Side-chain swaps in a minibinder against an Arabidopsis ARM repeat superfamily protein

The binder covers a mostly helical surface near the N-terminus of the target sequence, from an Arabidopsis ARM repeat superfamily protein, where nonpolar side chains mix with polar and charged ones. The 73-residue minibinder meets it mainly through helices 3 and 4. All structures and binding effects described here are computed predictions, not experimental measurements.

Target: MRGPIETVIRSGAVHRLIQFLLDESFPKLQSVIDANLIPTLVKLAQNAEFDMKKESVCAISNATLLGSHDQIKYMVEQSCIKPLCDILFCPDVKTILKCLDGMENTLKVGEAEKNAGDDVSWYTRLIEAEGLDKILNLQRHENIEIYDKALKILQTYWLEEDDEDIQQPPS

Starting design: SERAAEYFRKYLEEGEPPPSPEELAKYFPTTEELFDALSYLVDVLLDDDASEEVAAAAIELIRIVQRVLEERQ

The predicted pose of the binder on its target:
Amino acid sequence: MRGPIETVIRSGAVHRLIQFLLDESFPKLQSVIDANLIPTLVKLAQNAEFDMKKESVCAISNATLLGSHDQIKYMVEQSCIKPLCDILFCPDVKTILKCLDGMENTLKVGEAEKNAGDDVSWYTRLIEAEGLDKILNLQRHENIEIYDKALKILQTYWLEEDDEDIQQPPS
Amino acid sequence: SERAAEYFRKYLEEGEPPPSPEELAKYFPTTEELFDALSYLVDVLLDDDASEEVAAAAIELIRIVQRVLEERQ
Repeated sequence: MRGPIETVIRSGAVHRLIQFLLDESFPKLQSVIDANLIPTLVKLAQNAEFDMKKESVCAISNATLLGSHDQIKYMVEQSCIKPLCDILFCPDVKTILKCLDGMENTLKVGEAEKNAGDDVSWYTRLIEAEGLDKILNLQRHENIEIYDKALKILQTYWLEEDDEDIQQPPS
Repeated sequence: SERAAEYFRKYLEEGEPPPSPEELAKYFPTTEELFDALSYLVDVLLDDDASEEVAAAAIELIRIVQRVLEERQ
């Protein structure tokens, strides 16, 4: 299957789709979903060379940030969360921040839609399994924006009862 | 491509029912031609000026192209 996937990567269709999701996702995101293009984007985010992987992940994250609750549910069902978590180790600060924004919105949607009586939303469980260790590690990141976003997310969704300091002062 | 534009015009502009996967596969016999067709249809889908009818037709055609691509694996 690599030949067909790589051919799609090099065609104008992939770049057009990524540009659309970065700039104009609201009016046509449902059309992209209806055309079954989200699974293709997720495969790119998992398997492509780093530059395309980064662009695909950012497009997915922007769609999760701007999508309706139903659109976000669909995208999570298409396994969009794993590539967002996997790229958190990359050196690009802007990509990390964009992914954290998408994850934070997904977590908020999960809380709004969880069943009565559930302590933890399914989306929180999924991100816990795929990325909690990576988000914890971002507390050691030198960039203050990344540190602050990671800490906010951890405190909101994985807060421990003891107000113990999650971070260490510099030695 | 011009070839994809020529083939899809009747389905997009004239409202004809979409082709079967077998008919589409005959007109685009190579994987490269199928990806050219897919690229053209995505451009149509995302065009700001596309009517709802054109967008709906493009969605159906995209899914048929994807089915042909899957069957060739």

Each trial alters the template, the best design so far, which is initially the starting design. All swaps are in the binder.

1. A50E and Q73L change loop residues that graze target Lys28 and Met1, while Q66A removes a side chain that hydrogen-bonds to the backbone of target Ala35 and Asn36. The predicted binding verdict is strongly unfavorable. No reliable bound arrangement emerges, possibly because those hydrogen bonds are lost, although the swaps cannot be judged separately.

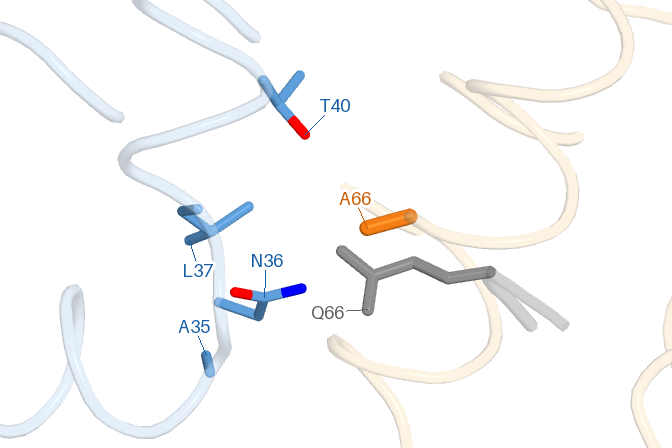
Q66A is shown near target Ala35, Asn36 and Leu37, with the old side chain gray, the new one orange and target residues blue. Each close-up shows one of several predicted models, with close polar atoms joined by dashes; the discussion ignores those that don't recur across predictions.

2. A55E replaces a helix 4 alanine that has no lasting target contact. The swap raises predicted affinity and enters the template. Binder Glu55 forms a salt bridge with target Lys28, rests against it and hydrogen-bonds to target Ser31. The longer, acidic side chain apparently reaches partners that alanine cannot.

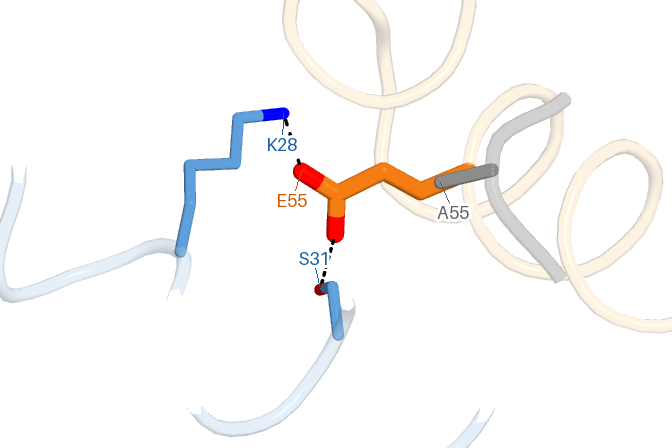
A55E is shown with target Lys28 and Ser31.

3. R9E changes a noncontacting helix 1 residue, E55K reverses the charge facing target Lys28, and Q66L removes the amide bonded to target Ala35 and Asn36. Modelled affinity afterward is sharply reduced. The binder cannot be placed with confidence, plausibly owing to charge repulsion and lost hydrogen bonds.

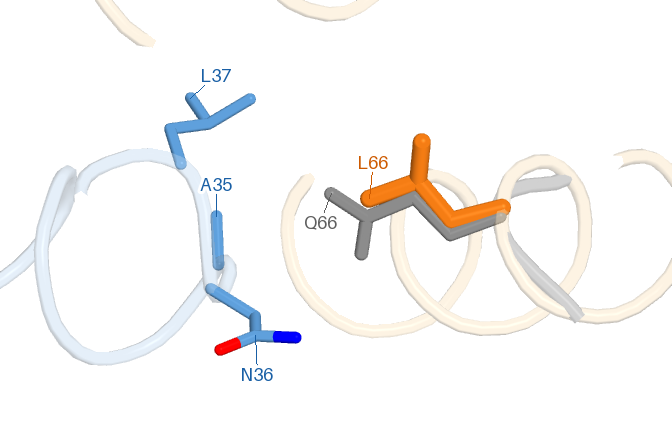
Q66L is overlaid on the template's pose near target Ala35, Asn36 and Leu37.

4. T31S, F35Y and L45E alter helix 3, where Thr31 brushes target Thr7, Phe35 rests on target Thr7 and Val8, and Leu45 lies against target Ser31. With these in place, the binder is predicted to fall far short of the template. Its position is uncertain; added polarity may be costly where nonpolar side chains were packed.

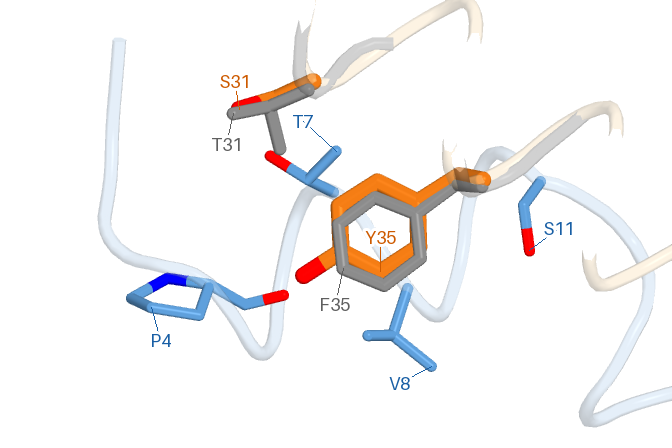
F35Y and T31S are overlaid on the template's pose near target Pro4, Thr7 and Val8.

5. E55Q neutralizes the partner of target Lys28, while R63K and Q66R replace residues that hydrogen-bond to the target backbone from Asp34 to Asn36. The variant is expected to bind much more poorly than the template. No dependable complex results, perhaps because the salt bridge disappears while the hydrogen-bond donors change shape.

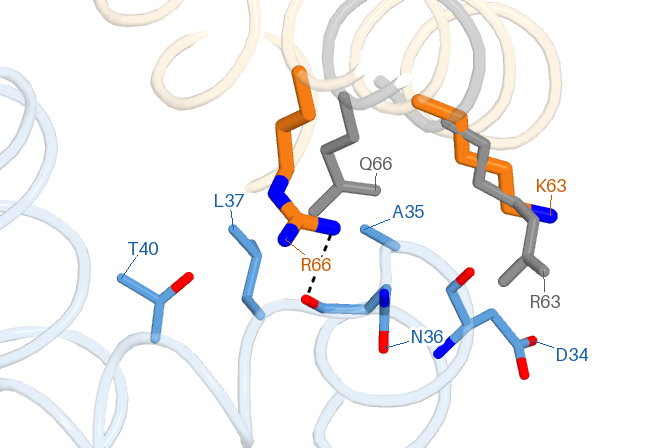
Q66R and R63K are shown with target Asp34, Ala35 and Asn36.

6. F35L, D36E and S39D alter helix 3, where Phe35 contacts target Thr7 and Val8, Asp36 has no steady partner, and Ser39 hydrogen-bonds to the backbone of target Ala13. The computed verdict is favorable, and all three are carried forward. Binder Asp39 keeps that bond, adds one to target Ser11 and sits against target Gly12. Binder Leu35 meets target Thr7 and Ser11, while Glu36 stays free. The carboxylate's fit to this turn is a plausible cause, though it is not isolated.

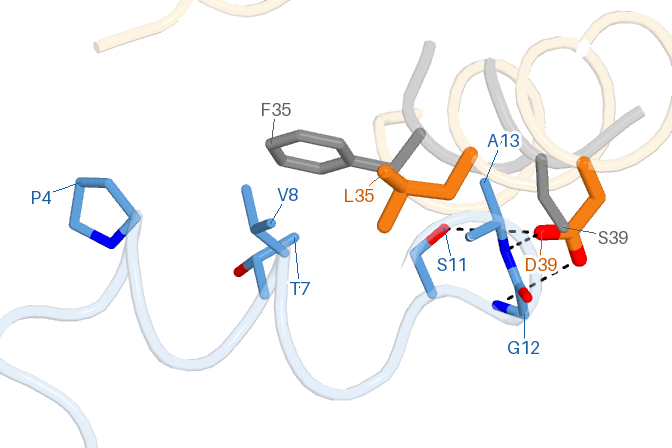
S39D and F35L are shown with target Thr7, Ser11, Gly12 and Ala13.

7. L45R replaces a leucine whose side chain lies against target Ser31 and whose backbone hydrogen-bonds to target Lys28. This single swap greatly lowers predicted affinity. No convincing binding mode remains, suggesting that a long, positive side chain suits neither the space nor the nearby target lysine.

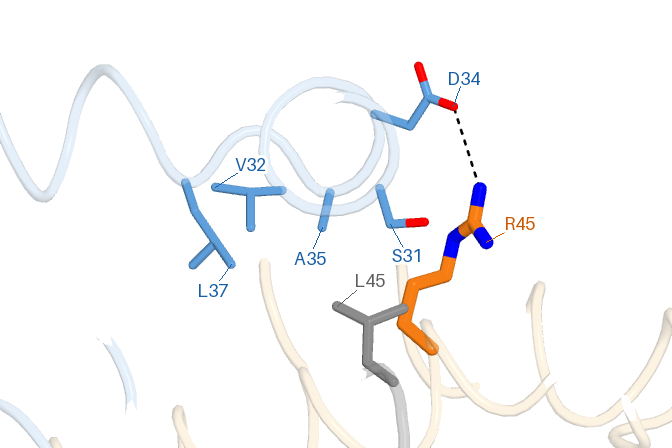
L45R is shown with target Ser31, Val32, Ala35 and Leu37.

8. A4V changes a noncontacting helix 1 residue, L35V shortens the side chain on target Thr7 and Ser11, and I59V trims the one on target Ser31, Asp34 and Ala35. Predicted affinity is essentially unchanged, and the template stays. Binder Val59 keeps the same partners, while Val35 loses steady contact and Gln66 loses its bond to target Ala35. These trims seem tolerable, at least together.

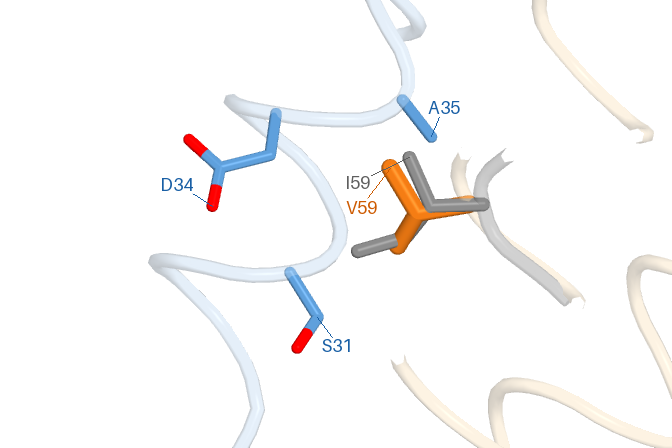
I59V is shown with target Ser31, Asp34 and Ala35.

9. L35Y enlarges the residue on target Thr7 and Ser11, L38W enlarges the one on target Ala13, and I59L reshapes the one on target Ser31, Asp34 and Ala35. The modelled binder underperforms the template by a wide margin. Binder Tyr35 reaches target Pro4, Thr7 and Val8, and Trp38 reaches target Val14 and Leu37, but Leu59 leaves target Ser31 and Arg63 stops resting on target Ala35. The bulky rings may displace helix 4, or leucine may simply fit less well.

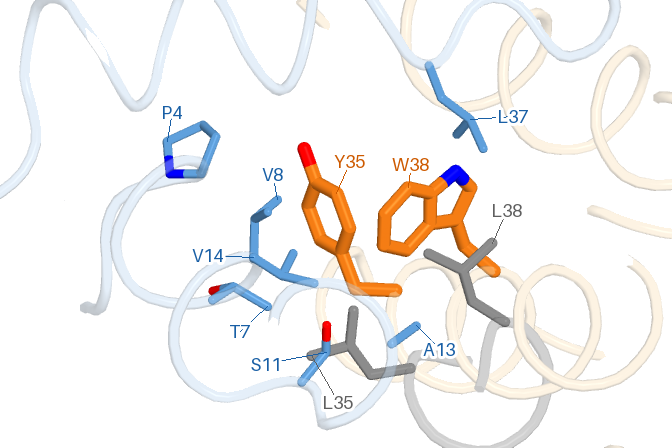
L35Y and L38W are shown with target Pro4, Thr7, Val8, Val14 and Leu37.

10. T31D puts a charge beside target Thr7, D39S removes the carboxylate bonded to target Ser11 and Ala13, and V42A shrinks another neighbor of that alanine. The prediction is a far poorer binder than the template. Its placement is unresolved, possibly because bonding and packing around target Ala13 weaken together.

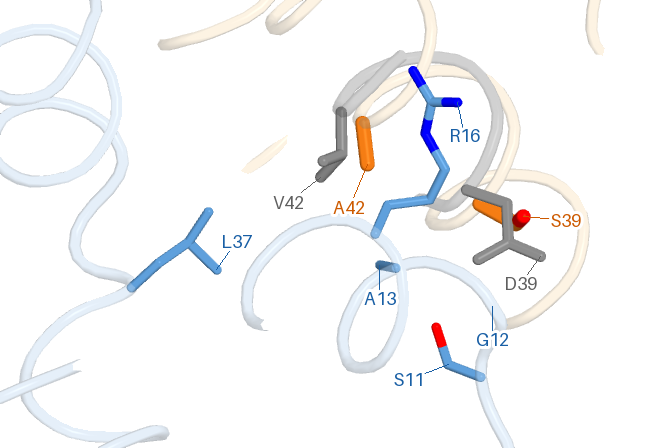
D39S and V42A are shown with target Ser11, Gly12 and Ala13.

11. L38V shortens the side chain on target Ala13, L45E charges the one on target Ser31, and A50L enlarges a loop residue skimming target Lys28. The predicted verdict is heavily unfavorable. No trustworthy complex is found. As in trials 4 and 7, charge at binder position 45 is a likely liability.

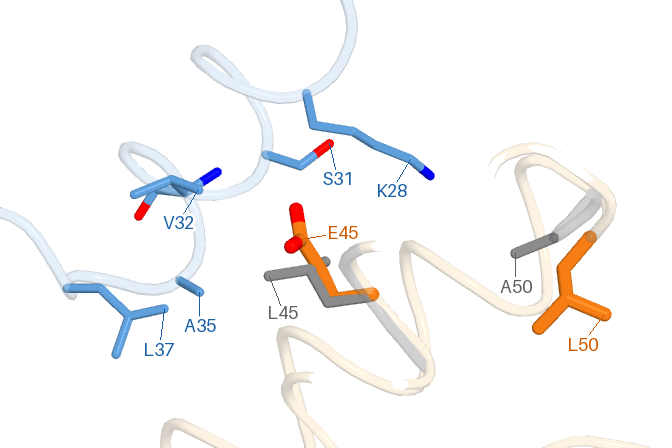
L45E and A50L are overlaid on the template's pose near target Lys28 and Ser31.

12. D39I removes the carboxylate at target Ser11 and Ala13, L46E replaces a leucine against target Phe20, and R63S shortens the arginine reaching target Asp34 and Ala35. Together they lower computed affinity steeply. The binder finds no well-defined position, and each swap could contribute by removing a hydrogen bond or a nonpolar contact.

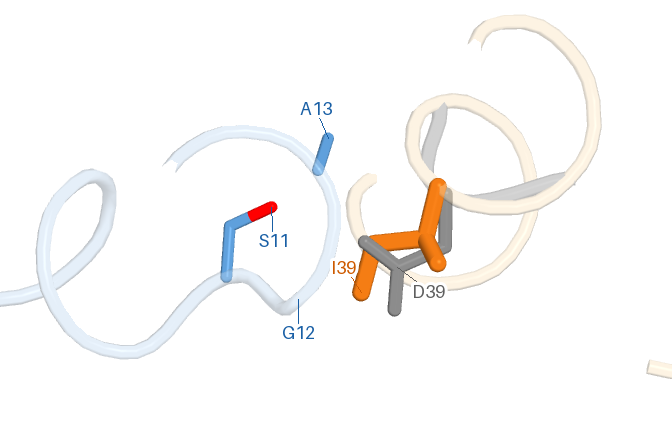
D39I is overlaid on the template's pose near target Ser11, Gly12 and Ala13.

13. L38F replaces the leucine on target Ala13, D48E lengthens a loop acid near the like-charged target Glu24, and I59V again trims the residue on target Ser31, Asp34 and Ala35. Predicted affinity is improved, and all three join the template. Binder Phe38 nestles among target Val8, Ser11, Val14 and Leu37, Glu48 grazes target Lys28, and Val59 keeps its partners. Binder Leu69 also gains contact with target Pro4. Fuller nonpolar packing and eased repulsion may both help.

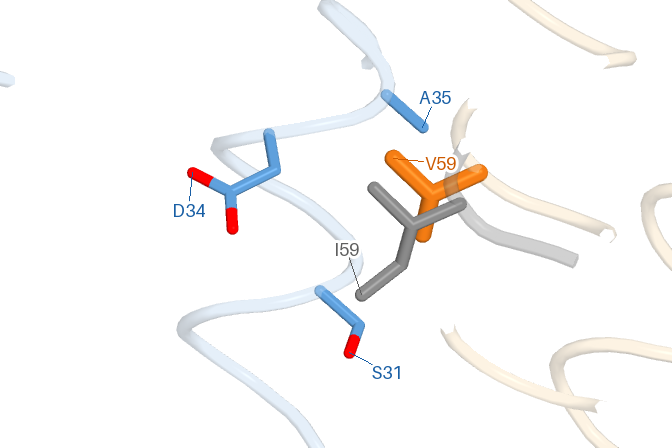
I59V is shown beside target Ser31, Asp34 and Ala35.

14. V42L enlarges the residue on target Ala13, Q66L replaces a glutamine now only brushing target Pro4 and Ala35 through Leu37, and Q73R replaces one that contacts target Arg2 and hydrogen-bonds to the target Gly3 backbone. The binder is predicted to trail the template badly. Binder Leu42 still meets target Ala13 and Leu66 meets target Asn36, but Arg73 sits near target Arg2, and Leu45 leaves target Ser31. Repulsion between the arginines and crowding at position 42 are possible causes.

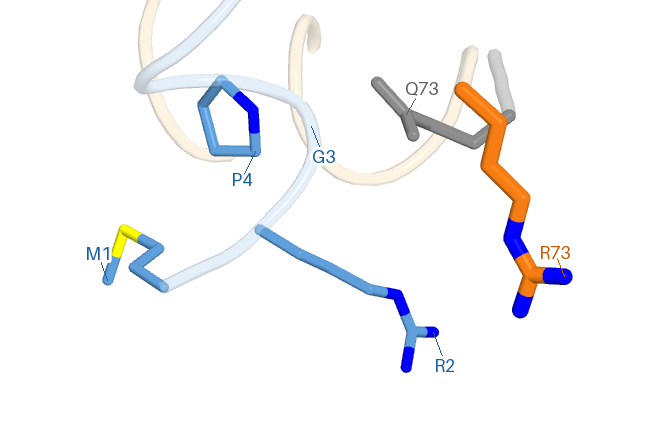
Q73R is shown with target Met1, Arg2, Gly3 and Pro4.

15. D39P removes the acid bonded to target Ser11, L45V shortens the leucine on target Ser31, and I62S replaces the isoleucine on target Ala35. The variant is expected to be a much weaker binder. No clear docking emerges; proline may distort helix 3 while the smaller side chains give up packing.

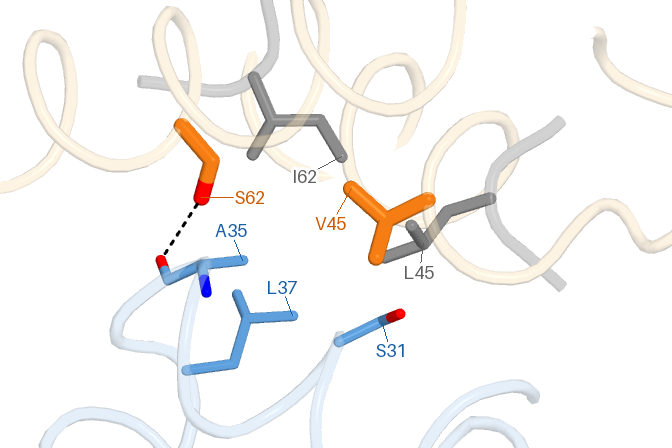
L45V and I62S are shown with target Ser31, Ala35 and Leu37.

16. T31L replaces a helix 3 threonine in glancing contact with target Thr7. The computed verdict is unfavorable. Leucine makes the same marginal contact, which does not explain the result. Binder Asp43 gains packing against target Arg16, but binder Leu35, Phe38 and Glu55 lose theirs against target Val8, Val14 and Ser31, respectively, suggesting a shift across the interface.

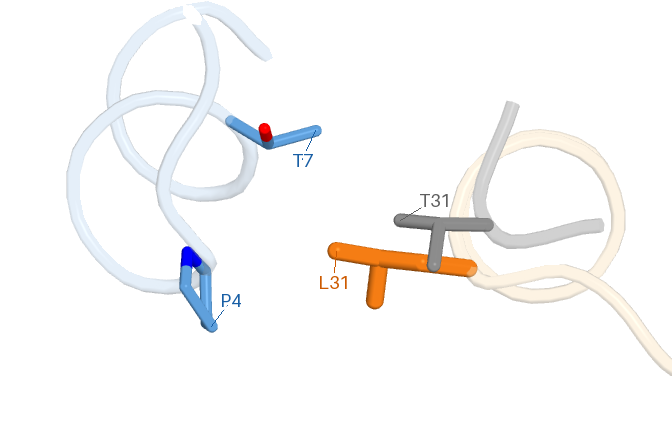
T31L is shown with target Pro4 and Thr7.

17. D39P, V42A and L45M replace helix 3 residues whose partners include target Ser11, Ala13 and Ser31, respectively. The combination greatly lowers modelled affinity. Binder Pro39 touches target Gly12 without the former hydrogen bond, Ala42 loses steady contact, and Met45 keeps its partners and adds target Val32. Binder Phe38 and Leu46 also change partners. The losses around target Ala13 probably outweigh the added contacts.

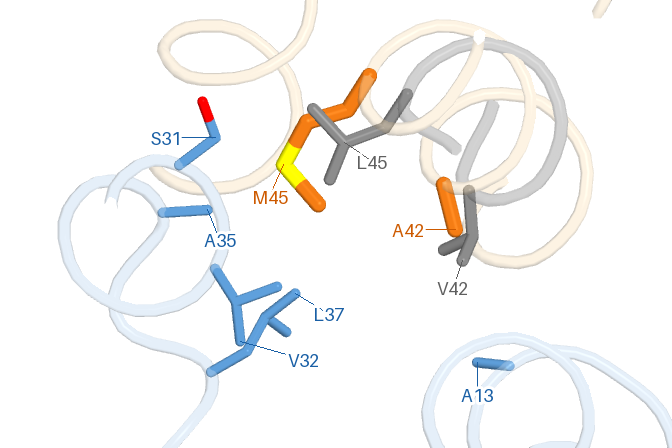
L45M and V42A are shown with target Ala13, Ser31 and Val32.

18. E55K reverses the charge of the glutamate paired with target Lys28 and hydrogen-bonded to target Ser31. Predicted affinity is severely reduced. Binder Lys55 now faces a like charge, binder Leu45 and Asp47 lose their backbone bonds to target Lys28, and binder Phe38 leaves target Val14. Together with trial 2, this points to charge complementarity as important here.

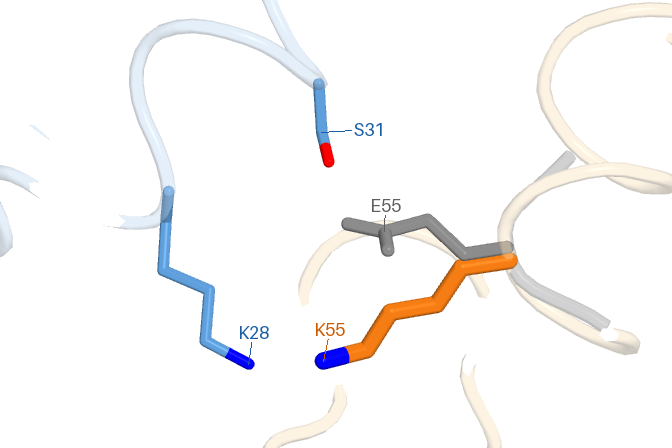
E55K is shown with target Lys28 and Ser31.

The best design is that of trial 13, carrying F35L, D36E, L38F, S39D, D48E, A55E and I59V. It is predicted to bind far better than the starting design, with a confidently modelled interface.

Final design: SERAAEYFRKYLEEGEPPPSPEELAKYFPTTEELLEAFDYLVDVLLDEDASEEVEAAAVELIRIVQRVLEERQ

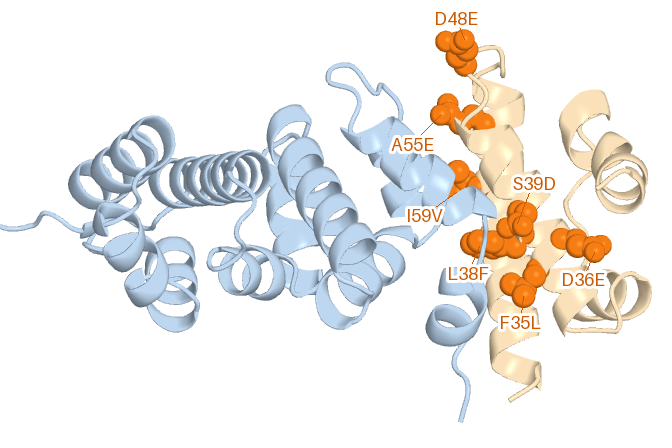
The final complex is shown with the target pale blue, the binder pale orange and side chains that differ from the start as orange spheres.

Against this target, the predictions most clearly favor glutamate at binder position 55, facing target Lys28 and Ser31, and leucine at 45, against target Ser31; single swaps support both. Combined swaps suggest aspartate at 39 for target Ser11, phenylalanine at 38 for the nonpolar patch of target Val8, Val14 and Leu37, and compact valine at 42 over target Ala13.

The modelled interface also uses nonpolar side chains at binder positions 35, 46, 59 and 62, with apparent latitude in size at 35 and 59. Binder Asp43 pairs with target Arg16, while binder Arg63 and Gln73 hydrogen-bond to the target backbone. The predictions disfavor lysine at 55, arginine at 45 and leucine at 31. Less certainly, because other swaps accompany them, they also disfavor glutamate at 45 or 46, proline at 39, tryptophan at 38, arginine at 73 and replacement of binder Gln66.